# Refining a nanobody against 4-oxalocrotonate tautomerase

The surface this nanobody covers on 4-oxalocrotonate tautomerase is formed by two helices and neighbouring loops, with alanines and leucines set among charged side chains. All structures and mutational effects described here come from computation, not experiment.

Target sequence: MPIIQVKFATPAPVAPAPKAIAETVVRLTAEILRKRPDLTAVTIDEVPATHWFVAGPSLAEQGKASFFLDIKIVDGTNTKDEKAAYVAAIFAAMADLLGDLHPESYVYVHDVRAEAYGFGGRTQEHRYIAGRLSQAA

Starting nanobody: QVQLQESGGGLVQAGGSLRLSCAGSGRTLSDFMVAWFRQAPGKEREFVSSILRIGNITVYRDSVKGRFTIARDNAANAVYLQMNSLKPEDTAVYYCAARESRSNKAYWGQGTQVTVSS

This is the structural model for those sequences.
């Protein structure tokens, strides 16, 4: 059940609605990584383009937008091909939303051990085992 | 370079429906993110709805969600905005805009008037 963090910057005076970004990200996470939308959390932070630097100059100086997306998933639940498709699709969708992206805009897919990751006070390993025991009974 | 032409506006009573069309020429709209904006007199232009190029993902302003539906018709090279349960607050000039992926260049139509009377 992924947690997703998105930071973005644009030199334009009006930023895209955070809800537009969140809905897009949740849909791509469901379609490509096969994660349940009702169990996907997204936080979105806008960073001033004057405070985001790539290769020296700020994004404001370059007239470019950028983002990074950090997603955590349980290790072994997605293939490298699914991750590659997700990285490409997120970049393309953010280009639709933000416009002229700096090519150094990042998508981080973190495989996390099931015992080191959880929500609602339980590890993902606990939830996996409880589900297997319920089905086996 | 794409040219956009809106149509389908008009006068309608509250609770009625209209369907706006954004017809593209010169280029195929399937290569573009397309959005609808509206502007009432004396107000800033505001976002209404968009349809992304990737996956045809649709986005709506909260005040129109559930009442308005955006859709592409690639065969007609057009994008439509179906507007149901119209309210006087929806009265505005509606504009379509198109933008290519990885570009800041936006193309705008001339606008179509929608007037909702009570």
């Amino acid at each position: 059940m992924p947690i997703i963090q998105v930071k973005f910057a644009t030199p334009a005076p009006v930023a895209p609605a955070p809800k537009a970004i969140a809905e897009t990200v949740v849909r791509l996470t469901a379609e490509i990584l096969r994660k349940r939308p009702d169990l996907t959390a997204v936080t979105i932070d806008e960073v001033p383009a004057t405070h985001w630097f790539v290769a020296g100059p700020s994004l404001a100086e370059q007239g470019k937008a950028s983002f990074f997306l950090d997603i955590k998933i349980v290790d072994g639940t997605n293939t490298k091909d699914e991750k590659a498709a997700y990285v490409a699709a997120i970049f393309a969708a953010m280009a639709d939303l933000l416009g002229d992206l700096h090519p150094e805009s990042y998508v981080y897919v973190h495989d996390v051990r099931a015992e080191a990751y959880g929500f609602g006070g339980r590890t993902q390993e606990h939830r996996y085992i409880a589900g297997r025991l319920s089905q086996a009974a | 370079q794409v040219q956009l032409q809106e149509s389908g506006g008009g006068l309608v009573q509250a609770g009625g429906s209209l369907r706006l069309s954004c017809a593209g020429s010169g280029r195929t709209l399937s290569d573009f993110m397309v959005a609808w904006f509206r502007q009432a007199p004396g107000k800033e232009r505001e976002f209404v709805s968009s349809i992304l190029r990737i996956g045809n993902i649709t986005v709506y302003r909260d005040s129109v969600k559930g009442r308005f539906t955006i859709a592409r018709d690639n065969a007609a090279n057009a994008v439509y905005l179906q507007m149901n349960s119209l309210k006087p607050e929806d009265t505005a000039v509606y504009y379509c805009a198109a933008r290519e992926s990885r570009s800041n260049k936006a193309y705008w139509g001339q606008g179509t008037q929608v007037t909702v009377s009570s």

Numbering is sequential along each chain, with no antibody scheme applied. Each step mutates the working design, the best nanobody so far, and is compared with it.

## Step 1: Positions 52, 59 and 103

This step puts isoleucine in place of Leu52, leucine in place of Val59 and threonine in place of Ser103. Predicted affinity declines from the starting design, which is kept.

In CDR2, Leu52 rests against the target's Asp96 and Val59 against its Ala20, while Ser103 in CDR3 only grazes the surface. Even these conservative mutations leave the binding mode uncertain, so no single cause can be identified.

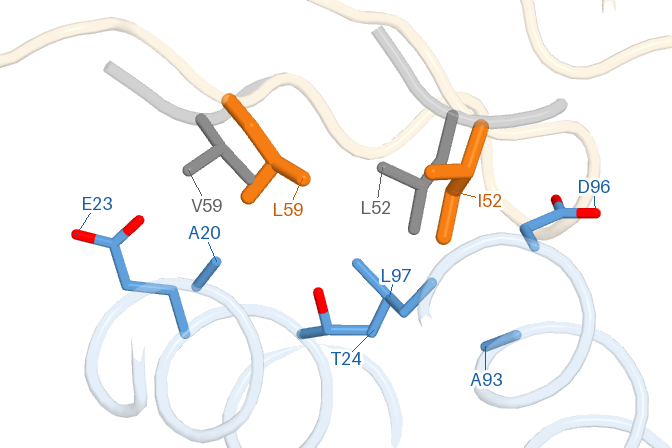
Isoleucine 52 and leucine 59 near the target's Ala20, Asp96 and Leu97, with old side chains gray, new ones orange and target residues blue. Throughout, dashed lines are the polar contacts of just the one model drawn; the description keeps to bonds found in a majority of the models.

## Step 2: Positions 53 and 101

In the computational screen, glutamine in place of Arg53 with threonine in place of Ser101 is predicted to weaken binding. Both are dropped.

Arg53 in CDR2 forms a salt bridge and a backbone hydrogen bond with the target's Asp96, whereas Ser101 in CDR3 makes little contact. The variant cannot be placed reliably. Neutral glutamine cannot form the salt bridge, a plausible cost.

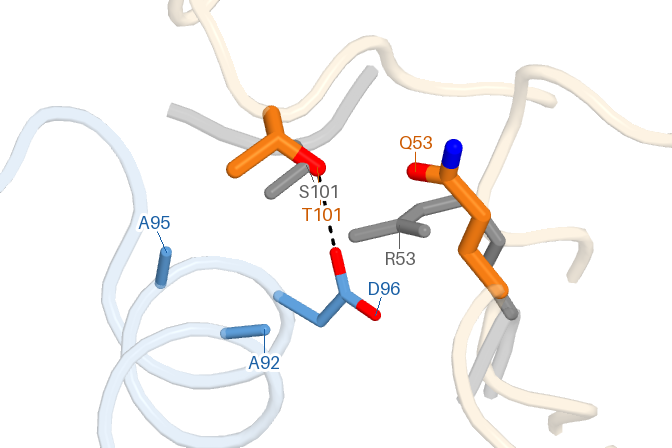
Glutamine 53 and threonine 101 with the target's Ala92, Ala95 and Asp96.

## Step 3: Positions 53 and 104

With leucine in place of Arg53 and serine in place of Asn104, computed affinity decreases. The starting design stays.

Again the position of the nanobody is uncertain. Leucine offers no charge to the target's Asp96, and the shorter serine may miss the hydrogen bond that Asn104 in CDR3 makes to the backbone of the target's Asp100.

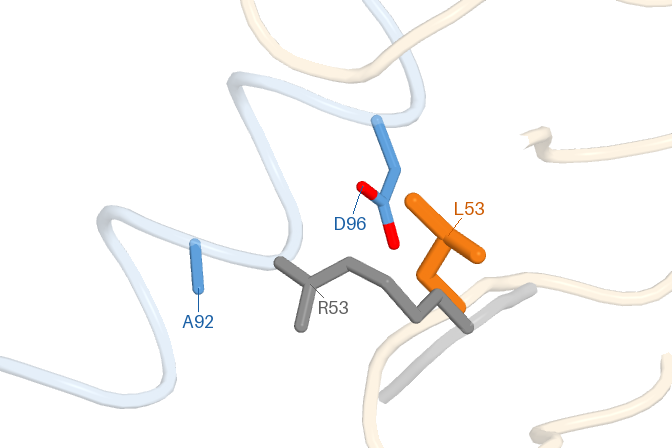
Leucine 53 with the target's Ala92 and Asp96.

## Step 4: Position 102

With aspartate in place of Arg102, the nanobody is expected to be a superior binder. This becomes the working design.

The CDR3 arginine lay against the target's Phe91. The aspartate instead meets its Ala95, with a backbone-to-backbone hydrogen bond, and also bonds to the backbone of its Leu101. The nanobody's Phe37 and Phe47 gain contacts along the target's Val14 to Pro16. A shorter side chain may let the loop settle better, despite a like charge on the target's nearby Asp100.

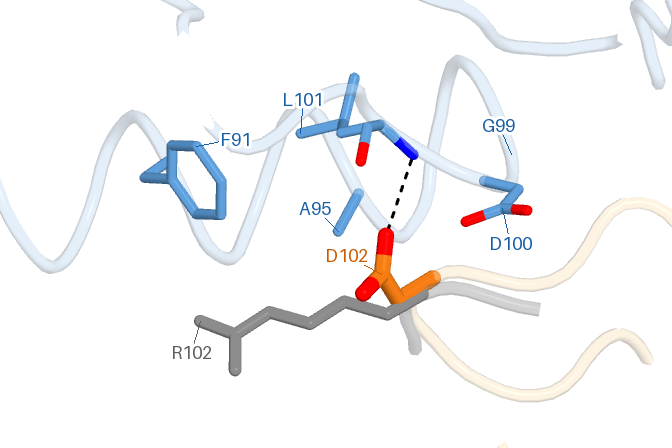
Aspartate 102 among the target's Phe91, Ala95, Asp100 and Leu101.

## Step 5: Positions 53, 54 and 59

Next come asparagine in place of Arg53, leucine in place of Ile54 and alanine in place of Val59. The prediction is a steep decline from the working design, which is retained.

Ile54 covers the target's Ala92 and Ala93 while its backbone bonds to Asp96. The variant removes the salt bridge beside this contact and shortens the side chain facing the target's Ala20. No dependable binding mode emerges.

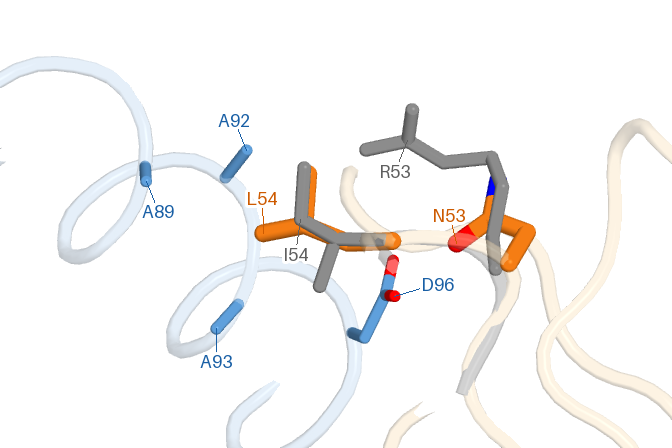
Asparagine 53 and leucine 54, overlaid on the earlier design's pose, near the target's Ala92, Ala93 and Asp96.

## Step 6: Positions 33 and 54

Valine in place of Met33 together with valine in place of Ile54 is predicted to strengthen binding. Both are carried forward.

Val33 in CDR1 still touches the target's Asp96. Val54 preserves the isoleucine's contacts and adds the target's Leu28, although the Phe37 and Phe47 contacts from step 4 disappear. Compact, branched side chains may suit these helices, but neither mutation can be credited alone.

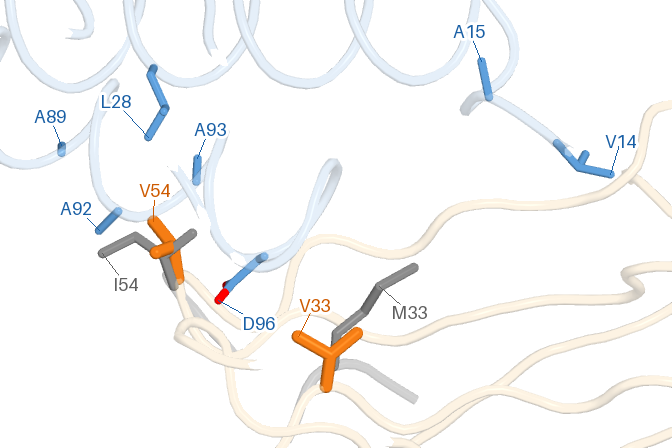
Valines 33 and 54 with the target's Leu28, Ala92, Ala93 and Asp96.

## Step 7: Positions 55 and 104

The variant with leucine in place of Gly55 and arginine in place of Asn104 shows increased computed affinity. It becomes the working design.

In CDR2, position 55 trades a backbone hydrogen bond to the target's Arg27 for packing against Leu28 and Glu31, while Val54 loses its Leu28 contact. Arg104 reaches much further than asparagine: it lies against the target's Pro11 and Gly99, bonds to the backbones of Gly63 and Gly99, and forms a salt bridge with Asp100. The nanobody's Ser101 also gains a backbone bond to that aspartate. Either mutation, or both, could explain the gain.

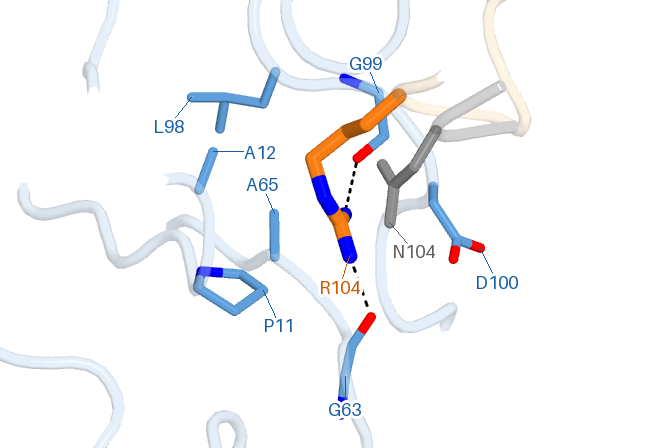
Arginine 104 among the target's Pro11, Gly63, Gly99 and Asp100.

## Step 8: Positions 57 and 104

With leucine in place of Ile57 and histidine in place of Arg104, the nanobody is expected to be a far inferior binder. Neither is kept.

Ile57 in CDR2 spans the target's Thr24, Arg27 and Leu28, but leucine misses Thr24. Histidine touches the target's Gly99 and Asp100 without the arginine's hydrogen bonds, salt bridge or Pro11 contact. It is probably too short and too weakly charged to substitute.

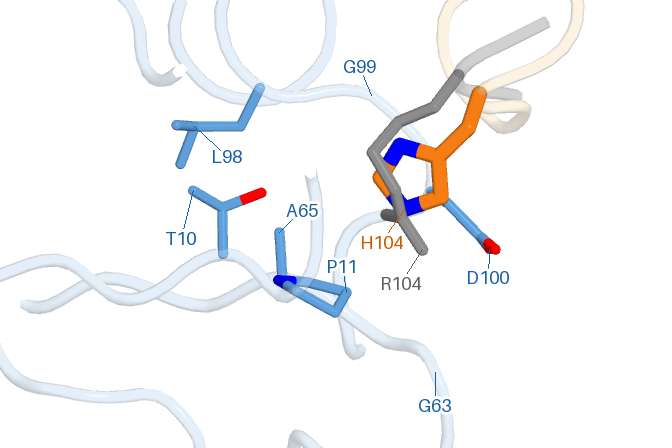
Histidine 104 with the target's Pro11, Gly63, Gly99 and Asp100.

## Step 9: Positions 59 and 103

For lysine in place of Val59 and asparagine in place of Ser103, predicted affinity falls far below that of the working design, which stands.

Lys59 adds hydrogen bonds to the target's Thr24 and the backbone of Ala20, but the nanobody's Ile57 loses its hold on Thr24. Position 103 remains peripheral. New hydrogen bonds need not repay lost packing, especially if a charged group has to shed water to make them.

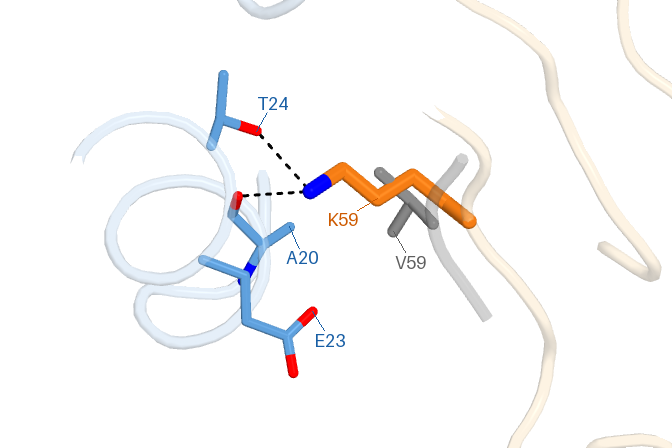
Lysine 59 beside the target's Ala20, Glu23 and Thr24.

## Step 10: Positions 53, 99 and 102

Tyrosine in place of Arg53, threonine in place of Arg99 and lysine in place of Asp102 are together predicted to weaken binding greatly. All are discarded.

Both arginines engage the target's Asp96, with Arg99 in CDR3 bonding to its backbone. Asp102 by now only brushes the target's Asp100. The variant has no reliable placement, and losing both arginines is a plausible reason.

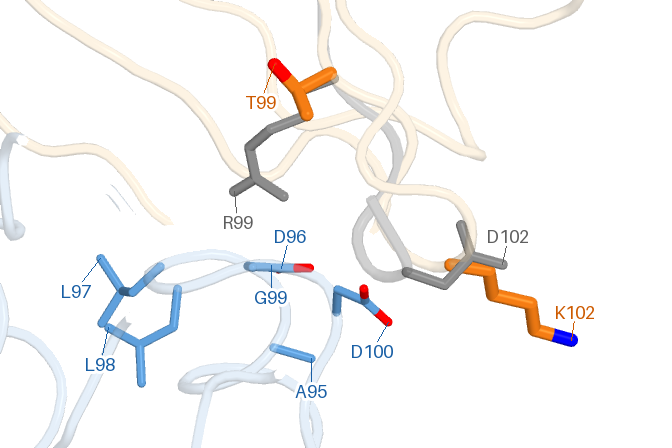
Threonine 99 and lysine 102, overlaid on the earlier design's pose, near the target's Ala95, Asp96 and Asp100.

## Step 11: Positions 55, 99 and 104

With serine in place of Leu55, glycine in place of Arg99 and isoleucine in place of Arg104, modelled affinity decreases sharply. The working design is unchanged.

The mutations remove the leucine covering the target's Leu28 and both CDR3 arginines that bond to its backbone. The resulting complex is too uncertain to apportion the loss.

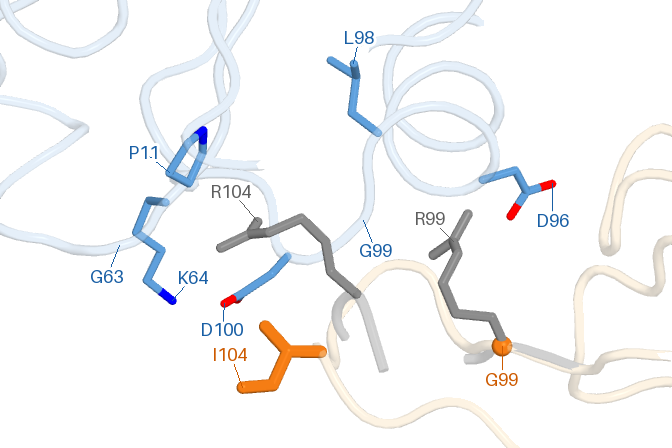
Glycine 99 and isoleucine 104, overlaid on the earlier design's pose, near the target's Gly63, Asp96 and Asp100.

## Step 12: Positions 52, 54 and 101

With tyrosine in place of Leu52, methionine in place of Val54 and alanine in place of Ser101, the nanobody is expected to be a much poorer binder. None is adopted.

Leu52 now contacts the target's Asp96 and Leu97, and Ser101 hydrogen-bonds to Asp96. Larger CDR2 side chains may crowd the helix, and alanine lacks serine's hydroxyl, though the model offers no trustworthy pose to confirm either idea.

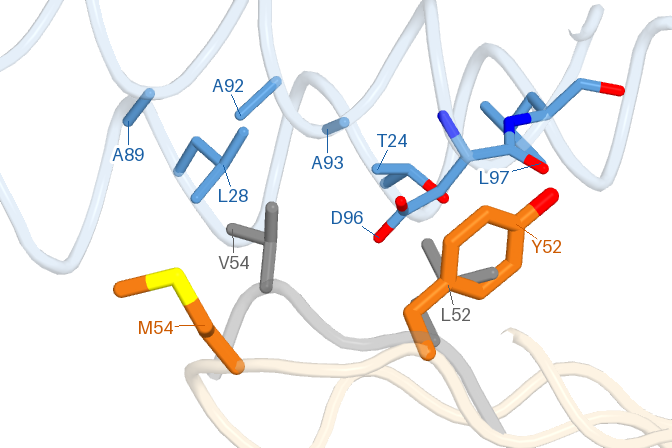
Tyrosine 52 and methionine 54, overlaid on the earlier design's pose, near the target's Ala93, Asp96 and Leu97.

## Step 13: Positions 52 and 57

For histidine in place of Leu52 and threonine in place of Ile57, the prediction is a large decline. The working design stays.

Both mutations make CDR2 more polar where it meets the target's Leu97 and Leu28. That probably undermines hydrophobic packing, although the variant's binding mode is unresolved.

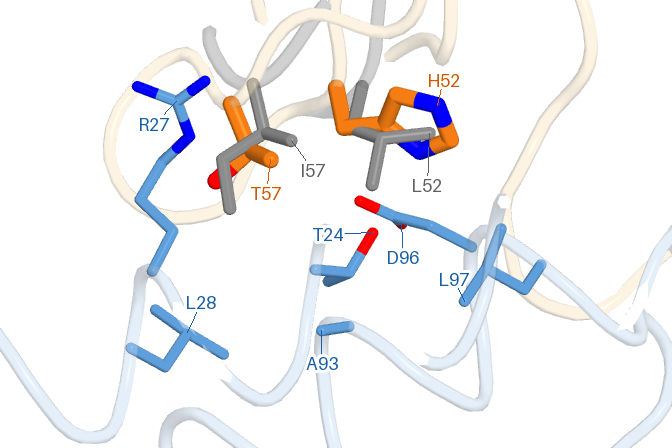
Histidine 52 and threonine 57 with the target's Thr24, Leu28, Asp96 and Leu97.

## Step 14: Positions 28, 100 and 106

Proline in place of Thr28, arginine in place of Glu100 and tyrosine in place of Ala106 are predicted to strengthen binding. All three join the working design.

None of these positions, the first in CDR1 and the others in CDR3, touches the target consistently before or after. The contacts do not explain the gain, though loop shape or overall charge might.

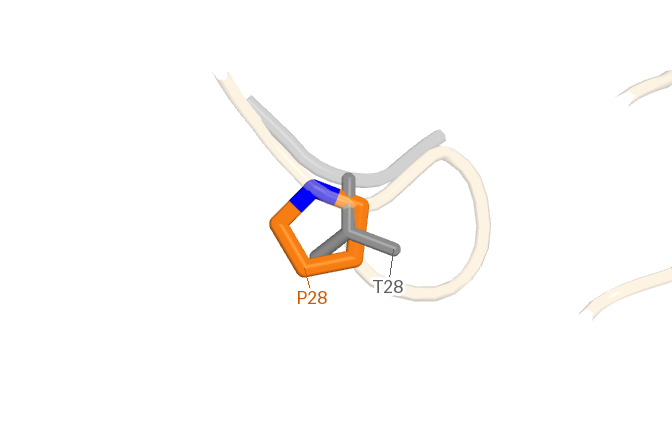
Proline 28, with no target residue close enough to draw.

## Step 15: Positions 57 and 59

The variant with methionine in place of Ile57 and arginine in place of Val59 has decreased computed affinity and is set aside.

Methionine keeps the isoleucine's three partners, and arginine adds the target's Leu97 to the Ala20 contact. Contacts alone do not account for the decline, but long, flexible side chains may cost more to immobilize.

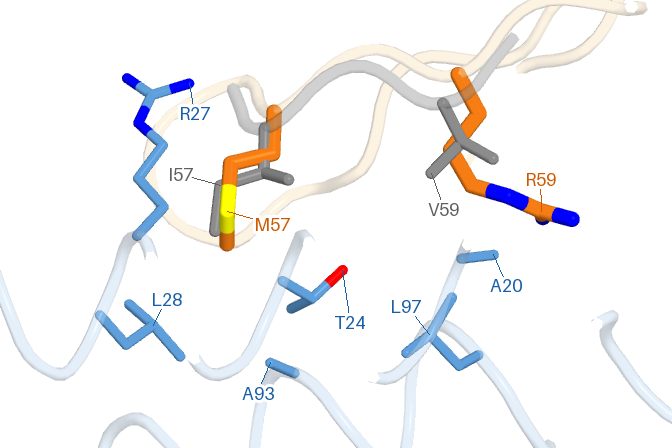
Methionine 57 and arginine 59 with the target's Ala20, Thr24, Leu28 and Leu97.

## What the predictions favor

The best design is the one from step 14, which accumulates the mutations of steps 4, 6, 7 and 14. Its interface is modelled with confidence, and its predicted binding is far stronger than at the start.

Final nanobody: QVQLQESGGGLVQAGGSLRLSCAGSGRPLSDFVVAWFRQAPGKEREFVSSILRVLNITVYRDSVKGRFTIARDNAANAVYLQMNSLKPEDTAVYYCAARRSDSRKYYWGQGTQVTVSS

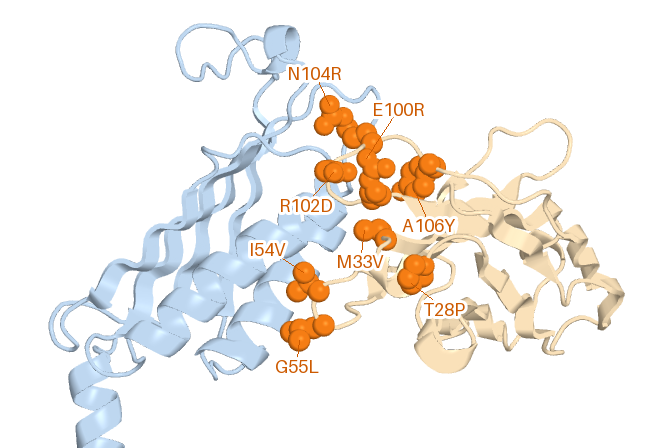
The final complex, with the target pale blue, the nanobody pale orange and side chains that differ from the start as orange spheres.

The predictions favor a binder organized around the target's Asp96. The nanobody's Arg53 supplies a salt bridge, Arg99 and Ser101 add hydrogen bonds, and Val33 and Leu52 pack alongside. Around this center, the helices suit aliphatic side chains: Val54 on the target's Ala92 and Ala93, Leu55 and Ile57 around its Leu28, and Val59 on its Ala20.

At the edges, the nanobody's Arg104 reaches the backbone of the target's Gly63 and Gly99, although its salt bridge to Asp100 is absent from the final model. Framework residues Asp62 and Lys65 pair with the target's Lys19 and Glu23. At binder position 102, aspartate is preferred to arginine, the only preference isolated by a single mutation.

The remaining cautions rest on combined mutations. The predictions argue against replacing the nanobody's Arg53, Arg99 or Arg104, putting rings at position 52, making position 57 polar, or placing a long, positively charged side chain at position 59.